# Shaping a nanobody against a DUF1476 protein

The target was a DUF1476 domain-containing protein from Alphaproteobacteria, possibly just one domain of it. Its binding site was a mostly helical surface, with hydrophobic side chains lying among charged ones.

Target sequence: MSVVATMNSKRATDEVRHANDELEHFYLEAKRNKKIANWAAKKLGLDKKEYFLELISADLTSAGPKPVIDRILNDFAKAGLEISEEKVWEKLREFESEILGEMLQAQAKQTKAEMKAKEKKDKKKKKK

Starting nanobody (VHH): EVQLVESGGGLVQAGGSLRLSCVASGIPVELLMAAWYRQPPGNERDWVATIFRDVTVYADSVKGRFTVSRDNAKNTLYLQMNSLEPEDTATYYCWDPIFEIWGQGTLVTVSS

The two are predicted to dock like this:
């Protein structure tokens, strides 16, 4: 196996891993924004799906959490709700941690399943 | 309300090509995080590809043969399948992991 072939294989692997990491980041952000929007919609007496779609359509969810937080705070103020900015940030962090935990649990289940399949394969080999 | 509808499945000879469509409604497709899955007869659903914005990732089994793309004007996600093999025979689904919505699927049969 040539050095050039090895280098090309490593480069392709790095590009795939980078793309997967970026998608995982987008997934975390999207799910977090969905949860905070649903929470805010409940406080406002609004339809959860419609409120979240409104935020997405206004492109508030692609530039980090601040535009989403500011919109939610403005809507709370208009509705006469006394919910602090600190409380909204606290909920956002809470949801983010929850989603991250779910993603880590899913990864752990995947790894466990792969180990179980390998053990079956090794037992089959050992029997021969 | 977000909905996904697949179409474009059918019977195709090995080595052939087929393009599947997933029409989205309720959300602009350029804002959609979407995945293609497939379920071979009598088996579990297998991941095929995921797309969001400019990022696309493919399963090793389809890399180089399958391509995901979007047409924003038609609000449609495509799966272009080339160099098809009998092992690609499956019902193909598009899925939105954010809204947790599946389409109803479209059957692809690849004959030798």
């Amino acid at each position: 196996m040539s050095v050039v072939a090895t280098m090309n294989s490593k480069r392709a692997t790095d590009e795939v891993r980078h793309a997967n990491d970026e998608l995982e980041h987008f997934y975390l952000e999207a799910k977090r924004n969905k949860k905070i929007a649903n929470w805010a919609a409940k406080k406002l007496g609004l339809d959860k799906k419609e409120y979240f779609l409104e935020l997405i359509s206004a492109d508030l969810t692609s530039a980090g959490p601040k535009p989403v937080i500011d919109r939610i705070l403005n809507d709370f103020a208009k509705a006469g709700l006394e919910i602090s900015e600190e409380k909204v940030w606290e909920k956002l962090r809470e949801f983010e941690s929850e989603i991250l935990g779910e993603m880590l649990q899913a990864q752990a289940k995947q790894t466990k399943a792969e180990m179980k399949a390998k053990e079956k394969k090794d037992k089959k080999k050992k029997k021969k | 309300e977000v909905q996904l509808v697949e179409s474009g499945g059918g019977l195709v000879q090995a080595g052939g090509s087929l393009r599947l469509s997933c029409v989205a409604s309720g959300i602009p497709v350029e804002l959609l995080m979407a995945a293609w899955y497939r379920q071979p007869p009598g088996n579990e659903r297998d991941w095929v590809a995921t797309i969001f914005r400019d990022v696309t990732v493919y399963a090793d089994s389809v890399k180089g043969r399958f391509t995901v793309s979007r047409d924003n004007a038609k609000n449609t996600l495509y799966l272009q399948m080339n160099s098809l093999e009998p092992e690609d025979t499956a019902t193909y689904y598009c899925w939105d992991p954010i809204f947790e919505i599946w389409g109803q699927g479209t059957l692809v049969t690849v004959s030798s």

Residues are numbered sequentially along each chain, without an antibody numbering scheme. Nothing was measured in a laboratory: every structure and effect came from computational prediction.

Initially, the binder's CDR1 touched target Leu53, Ile56, Phe26 and Tyr27, while CDR2 lay along the helix from Ala19 to Phe26. CDR3 reached target residues including Lys31, Lys34 and Phe52. Each step altered the baseline, meaning the best design so far.

## Step 1: p.Ala34Leu

Incorporating p.Ala34Leu was predicted to boost affinity. This CDR1 position had no steady target contact with either side chain, so contacts did not explain the gain. Leucine may have improved packing within the nanobody itself. It entered the baseline.

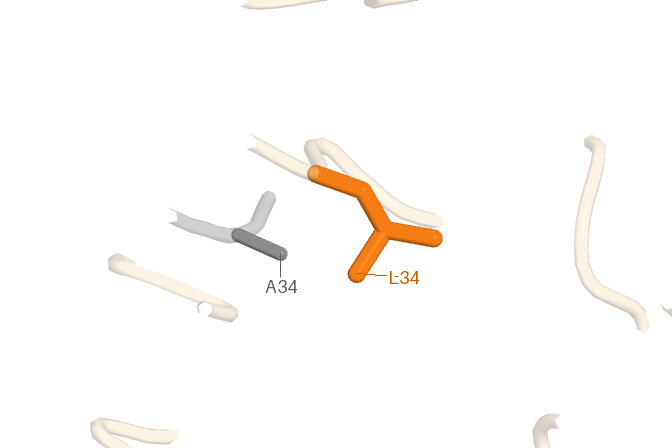
The p.Ala34Leu site, with the old side chain gray and the new one orange; target residues, blue in these close-ups, are too distant to appear. Throughout, dashed lines are the polar contacts of just the one model drawn; only those that persist from model to model count as bonds in the text.

## Step 2: p.Arg53Phe + p.Ile98Leu

Where p.Arg53Phe + p.Ile98Leu was made, predicted affinity fell sharply. Binder Arg53 in CDR2 had touched target Phe26 and Ser62. Ile98 in CDR3 had nestled among target Tyr27, Ala30, Lys31 and Phe52, its backbone hydrogen-bonding to Lys34. The variant could not be placed reliably on the target. Either the lost charge or leucine's different branching could have been responsible, and both substitutions were dropped.

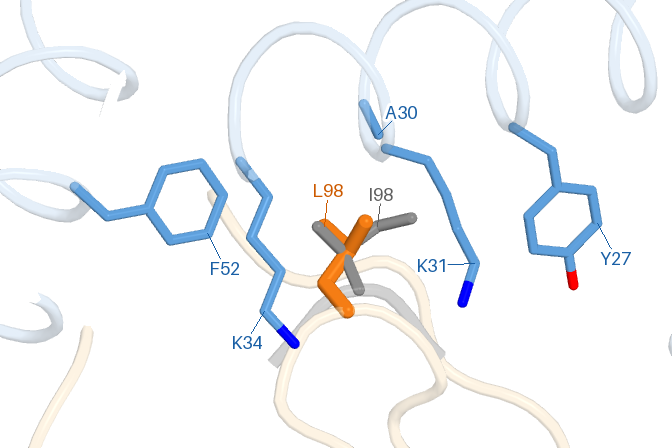
The p.Ile98Leu site beside target Tyr27, Ala30, Lys31, Lys34 and Phe52.

## Step 3: p.Phe52Tyr + p.Val55Lys

The CDR2 pair p.Phe52Tyr + p.Val55Lys was expected to make the binder far less potent at binding. Binder Tyr52 still met target Phe26. Lys55 gave up valine's contact with target Leu23, touched Phe26 and formed a salt bridge with Glu22. Binder Asp54 also no longer sat near the like-charged Glu22. These apparently favorable electrostatics did not rescue the pair, perhaps because of lost hydrophobic packing or the added hydroxyl. The baseline stayed.

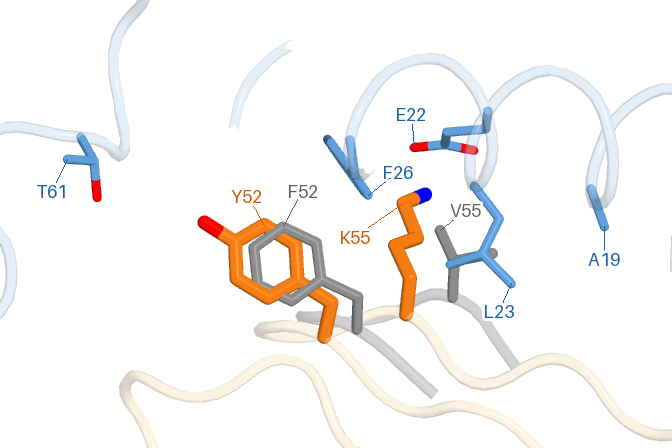
The p.Phe52Tyr + p.Val55Lys sites with target Ala19, Glu22, Leu23 and Phe26.

## Step 4: p.Val57Asn + p.Ile98Tyr

The p.Val57Asn + p.Ile98Tyr variant was modelled as binding much less strongly than the baseline. Binder Val57 in CDR2 had rested on target Ala19 and Leu23, and Ile98 had occupied its niche by Tyr27 and Phe52. No dependable binding arrangement emerged, and the pair was discarded. Both variants replacing Ile98 had now behaved this way, hinting at a shape requirement, though each carried a second substitution.

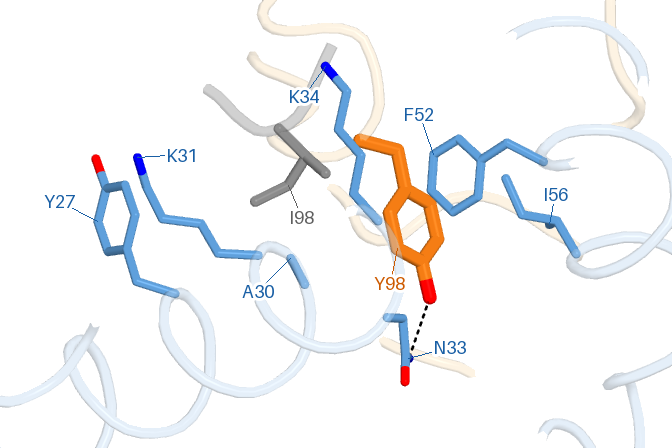
The p.Ile98Tyr site among target Tyr27, Ala30, Lys31, Lys34 and Phe52.

## Step 5: p.Phe52Ala

When p.Phe52Ala was introduced, the computed verdict for binding was improvement. Alanine preserved the contact with target Phe26, and nearby binder Thr50 gained one with target Met7. Removing the ring may have let CDR2 settle more closely against the target. Ala52 joined the baseline.

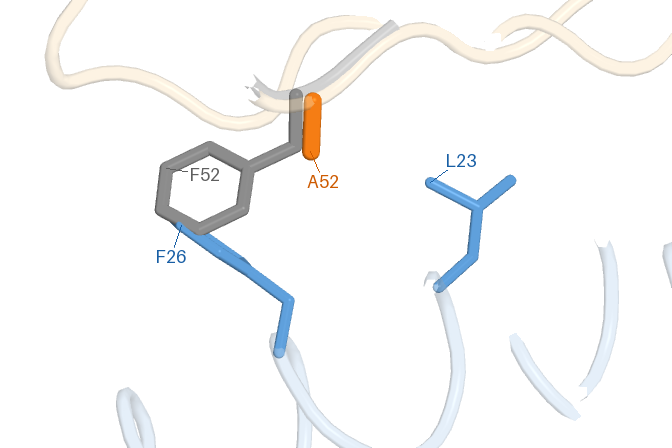
The p.Phe52Ala site next to target Leu23 and Phe26.

## Step 6: p.Glu30Gly + p.Ala52Phe

According to the model, p.Glu30Gly + p.Ala52Phe likely diminished binding. Binder position 30 in CDR1 had no consistent target contact before or after. The restored ring at 52 touched target Phe26, but binder Met33 lost target Leu23. Crowding by the ring would fit step 5, although a contribution from glycine could not be excluded. Neither was kept.

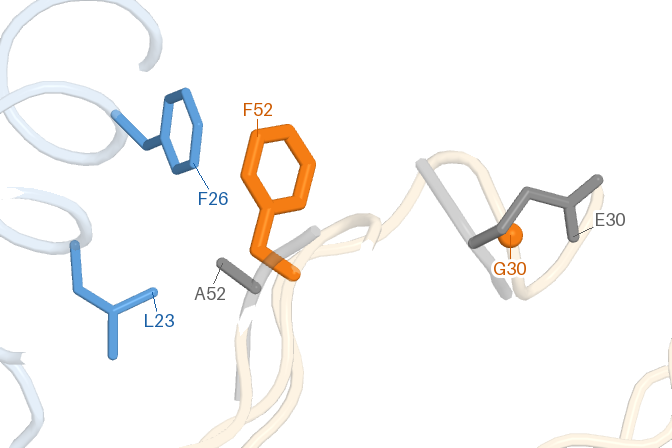
The p.Glu30Gly + p.Ala52Phe sites, shown with target Leu23 and Phe26.

## Step 7: p.Ala52Tyr + p.Pro97Leu

Incorporating p.Ala52Tyr + p.Pro97Leu was predicted to reduce affinity greatly. Binder position 52 retained target Phe26, and position 97 in CDR3 retained target Val3. However, binder Met33, Thr50 and Val57 lost target Leu23, Met7 and Asn20, respectively. Bulk at 52 or the loss of proline's rigidity could have disturbed the fit. The baseline was unchanged.

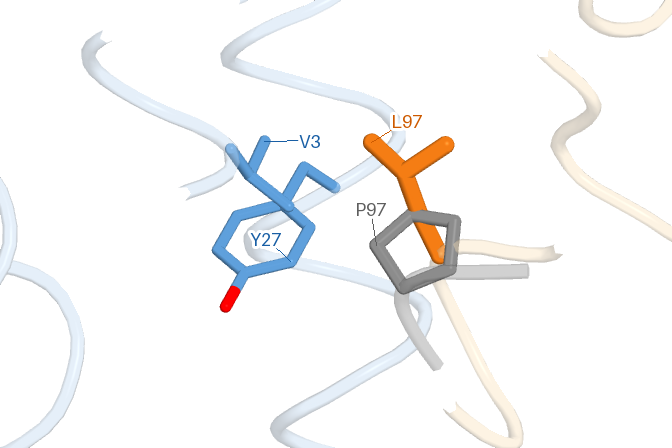
The p.Pro97Leu site near target Val3 and Tyr27.

## Step 8: p.Val55Gly

With p.Val55Gly, modelled affinity dropped steeply. Valine had covered target Ala19, Glu22 and Leu23, whereas glycine only grazed the last two. Binder Thr50 also lost target Met7, and Pro97 lost target Val3. A side chain here seemed to help seat the wider interface, so valine was retained.

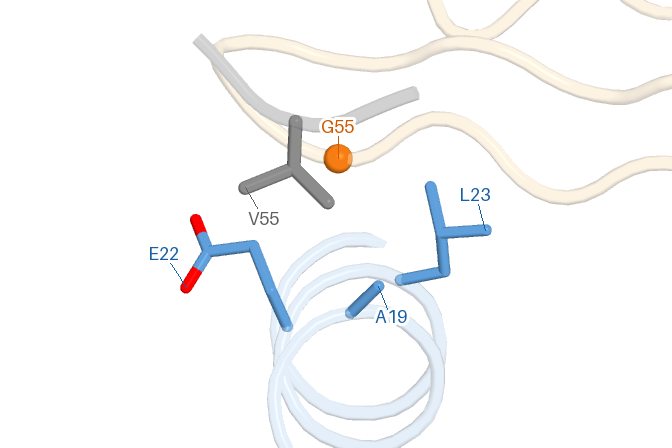
The p.Val55Gly site facing target Ala19, Glu22 and Leu23.

## Step 9: p.Val55Tyr + p.Phe99Leu

The pair p.Val55Tyr + p.Phe99Leu was expected to make the nanobody a more potent binder. Tyr55 kept valine's partners and extended to target His18, plausibly because its ring covered more of the helix. In CDR3, Leu99 touched target Phe52 and Leu53, where phenylalanine had been touching only Phe52. Binder Pro97 gained a backbone hydrogen bond to target Lys31. The credit could not be divided, and both entered the baseline.

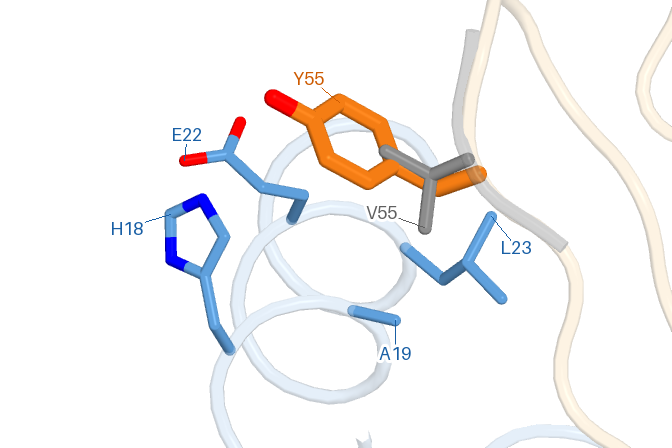
The p.Val55Tyr site along target His18, Ala19, Glu22 and Leu23.

## Step 10: p.Ala52Gly

The p.Ala52Gly variant was computed to bind less strongly than the baseline. Alanine had sat against target Phe26, but glycine merely brushed it and Leu23. Binder Tyr55 also lost target Leu23. Alanine's methyl group apparently supplied useful packing or loop stiffness without a ring's bulk, and it stayed.

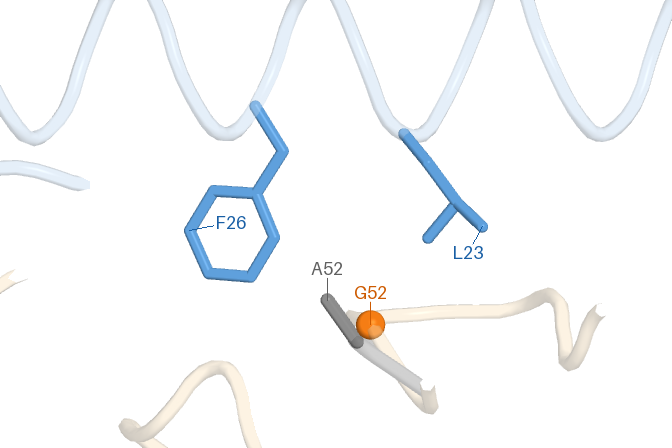
The p.Ala52Gly site beside target Leu23 and Phe26.

## Step 11: p.Trp95Gly

Once p.Trp95Gly was introduced, the predicted verdict was severe impairment. Binder Trp95 in CDR3 had only skimmed target Val3, and glycine made no lasting contact. Yet the whole binder shifted. Its Leu31, Tyr55 and Leu99 gained target Ser57, Phe26 and Ile56, respectively, while Met33 lost target Leu23. The Pro97 hydrogen bond and Glu100 salt bridge to target Lys31 both disappeared. Tryptophan probably supported the loop's shape, and it was retained.

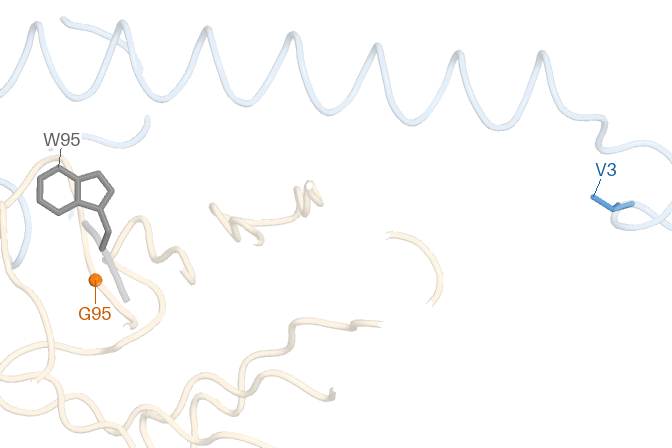
The p.Trp95Gly site near target Val3.

## Step 12: p.Leu99Tyr

The model indicated that p.Leu99Tyr likely weakened binding. Tyrosine kept target Phe52 but exchanged Leu53 for Ile56. Binder Val2 also lost target Leu53, and Pro97 gained target Tyr27 while losing its hydrogen bond to Lys31. The larger, more polar side chain may have nudged CDR3 out of position. Leu99 remained.

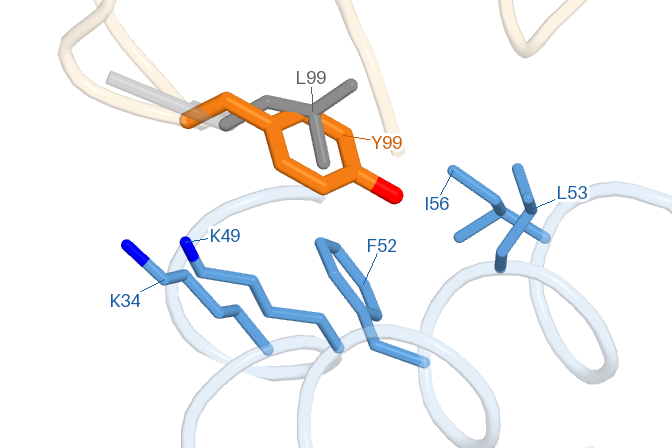
The p.Leu99Tyr site with target Phe52, Leu53 and Ile56.

## Step 13: p.Leu31Thr

Incorporating p.Leu31Thr was predicted to leave affinity about the same. Both side chains at this CDR1 position touched target Ile56, suggesting that threonine's smaller nonpolar surface sufficed. The baseline kept leucine.

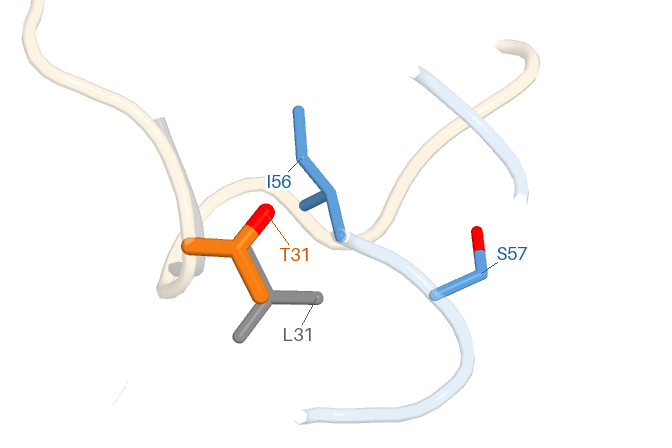
The p.Leu31Thr site beside target Ile56 and Ser57.

## Step 14: p.Ala52Phe + p.Tyr55Asn

Where p.Ala52Phe + p.Tyr55Asn was made, computed affinity slipped. Binder Asn55 hydrogen-bonded to target Glu22 and kept Leu23, but surrendered His18 and Ala19. Position 52 still touched target Phe26, while binder Met33 lost target Leu23, as in step 6. Renewed crowding, reduced helix coverage or both could explain the decline. The pair was set aside.

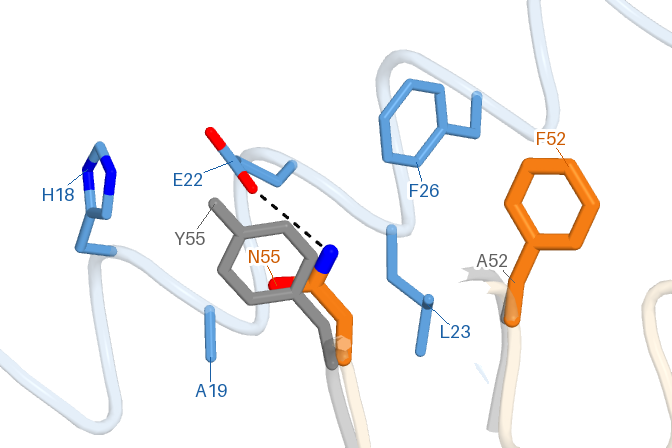
The p.Ala52Phe + p.Tyr55Asn sites with target His18, Ala19, Glu22, Leu23 and Phe26.

## Step 15: p.Val57Asn

The substitution p.Val57Asn was expected to leave the binder about equally potent. Valine had contacted target Met7, Ala19, Asn20 and Leu23, whereas asparagine lightly touched Met7, Val16, Asn20 and Leu23. Close packing here thus seemed dispensable. This pointed toward p.Ile98Tyr as the problem in step 4, although that baseline differed. Val57 was kept.

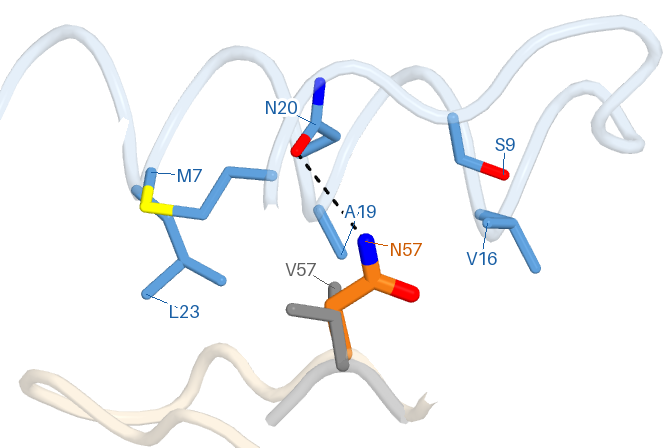
The p.Val57Asn site near target Met7, Val16, Ala19, Asn20 and Leu23.

## Step 16: p.Thr50Met

The p.Thr50Met variant was modelled as binding about as strongly as the baseline. Threonine in CDR2 had touched target Val3, Met7 and Leu23, while methionine retained only Val3. Binder Pro97 also lost its hydrogen bond to target Lys31. The contacts did not explain why these losses cost so little. Thr50 stayed.

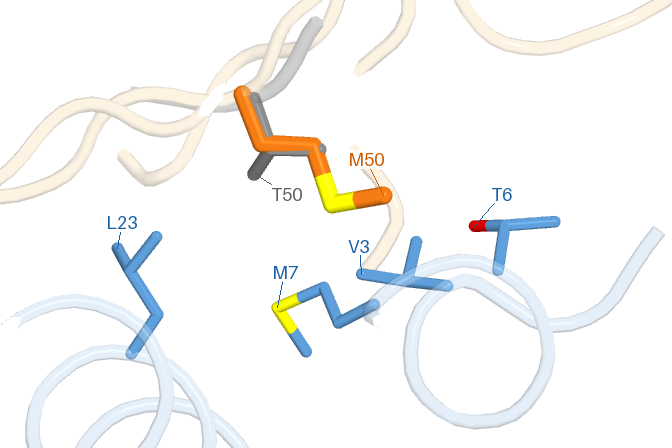
The p.Thr50Met site with target Val3, Thr6, Met7 and Leu23.

## What this target wants from a binder

The best design came from step 9 and carried p.Ala34Leu + p.Phe52Ala + p.Val55Tyr + p.Phe99Leu. It was predicted to bind far better than the start, with a confidently modelled interface.

Final sequence: EVQLVESGGGLVQAGGSLRLSCVASGIPVELLMLAWYRQPPGNERDWVATIARDYTVYADSVKGRFTVSRDNAKNTLYLQMNSLEPEDTATYYCWDPILEIWGQGTLVTVSS

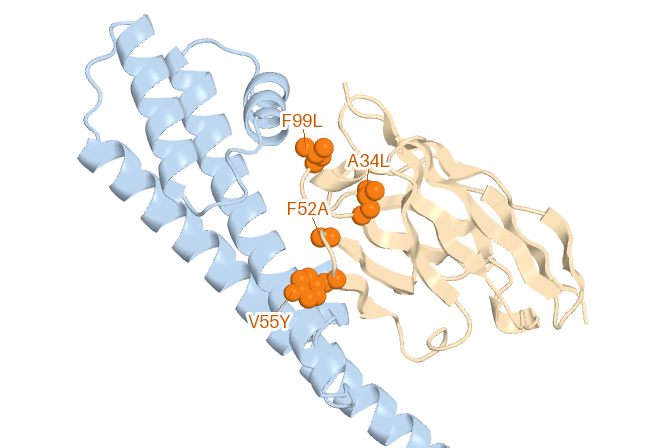
The final complex, with the target pale blue, the binder pale orange and side chains differing from the start as orange spheres.

Along the target helix from His18 to Phe26, the predictions favored a small side chain at binder position 52 and broad packing at 55. Alanine beat both phenylalanine and glycine at 52. Tyrosine at 55 did well when paired with Leu99, whereas variants offering target Glu22 a salt bridge or hydrogen bond from there fared worse.

In CDR3, the predictions favored keeping Ile98 in its largely hydrophobic niche and leucine over tyrosine at 99, against target Phe52 and Leu53. The best design also engaged target Lys31 through Glu100 and the Pro97 backbone. Binder Leu34 and Trp95 mattered despite little or no target contact, while positions 31, 50 and 57 each tolerated the replacement tested. On these predictions, the things to avoid are rings at binder position 52, glycine at 52, 55 or 95, and, less certainly, replacing Pro97 or Ile98.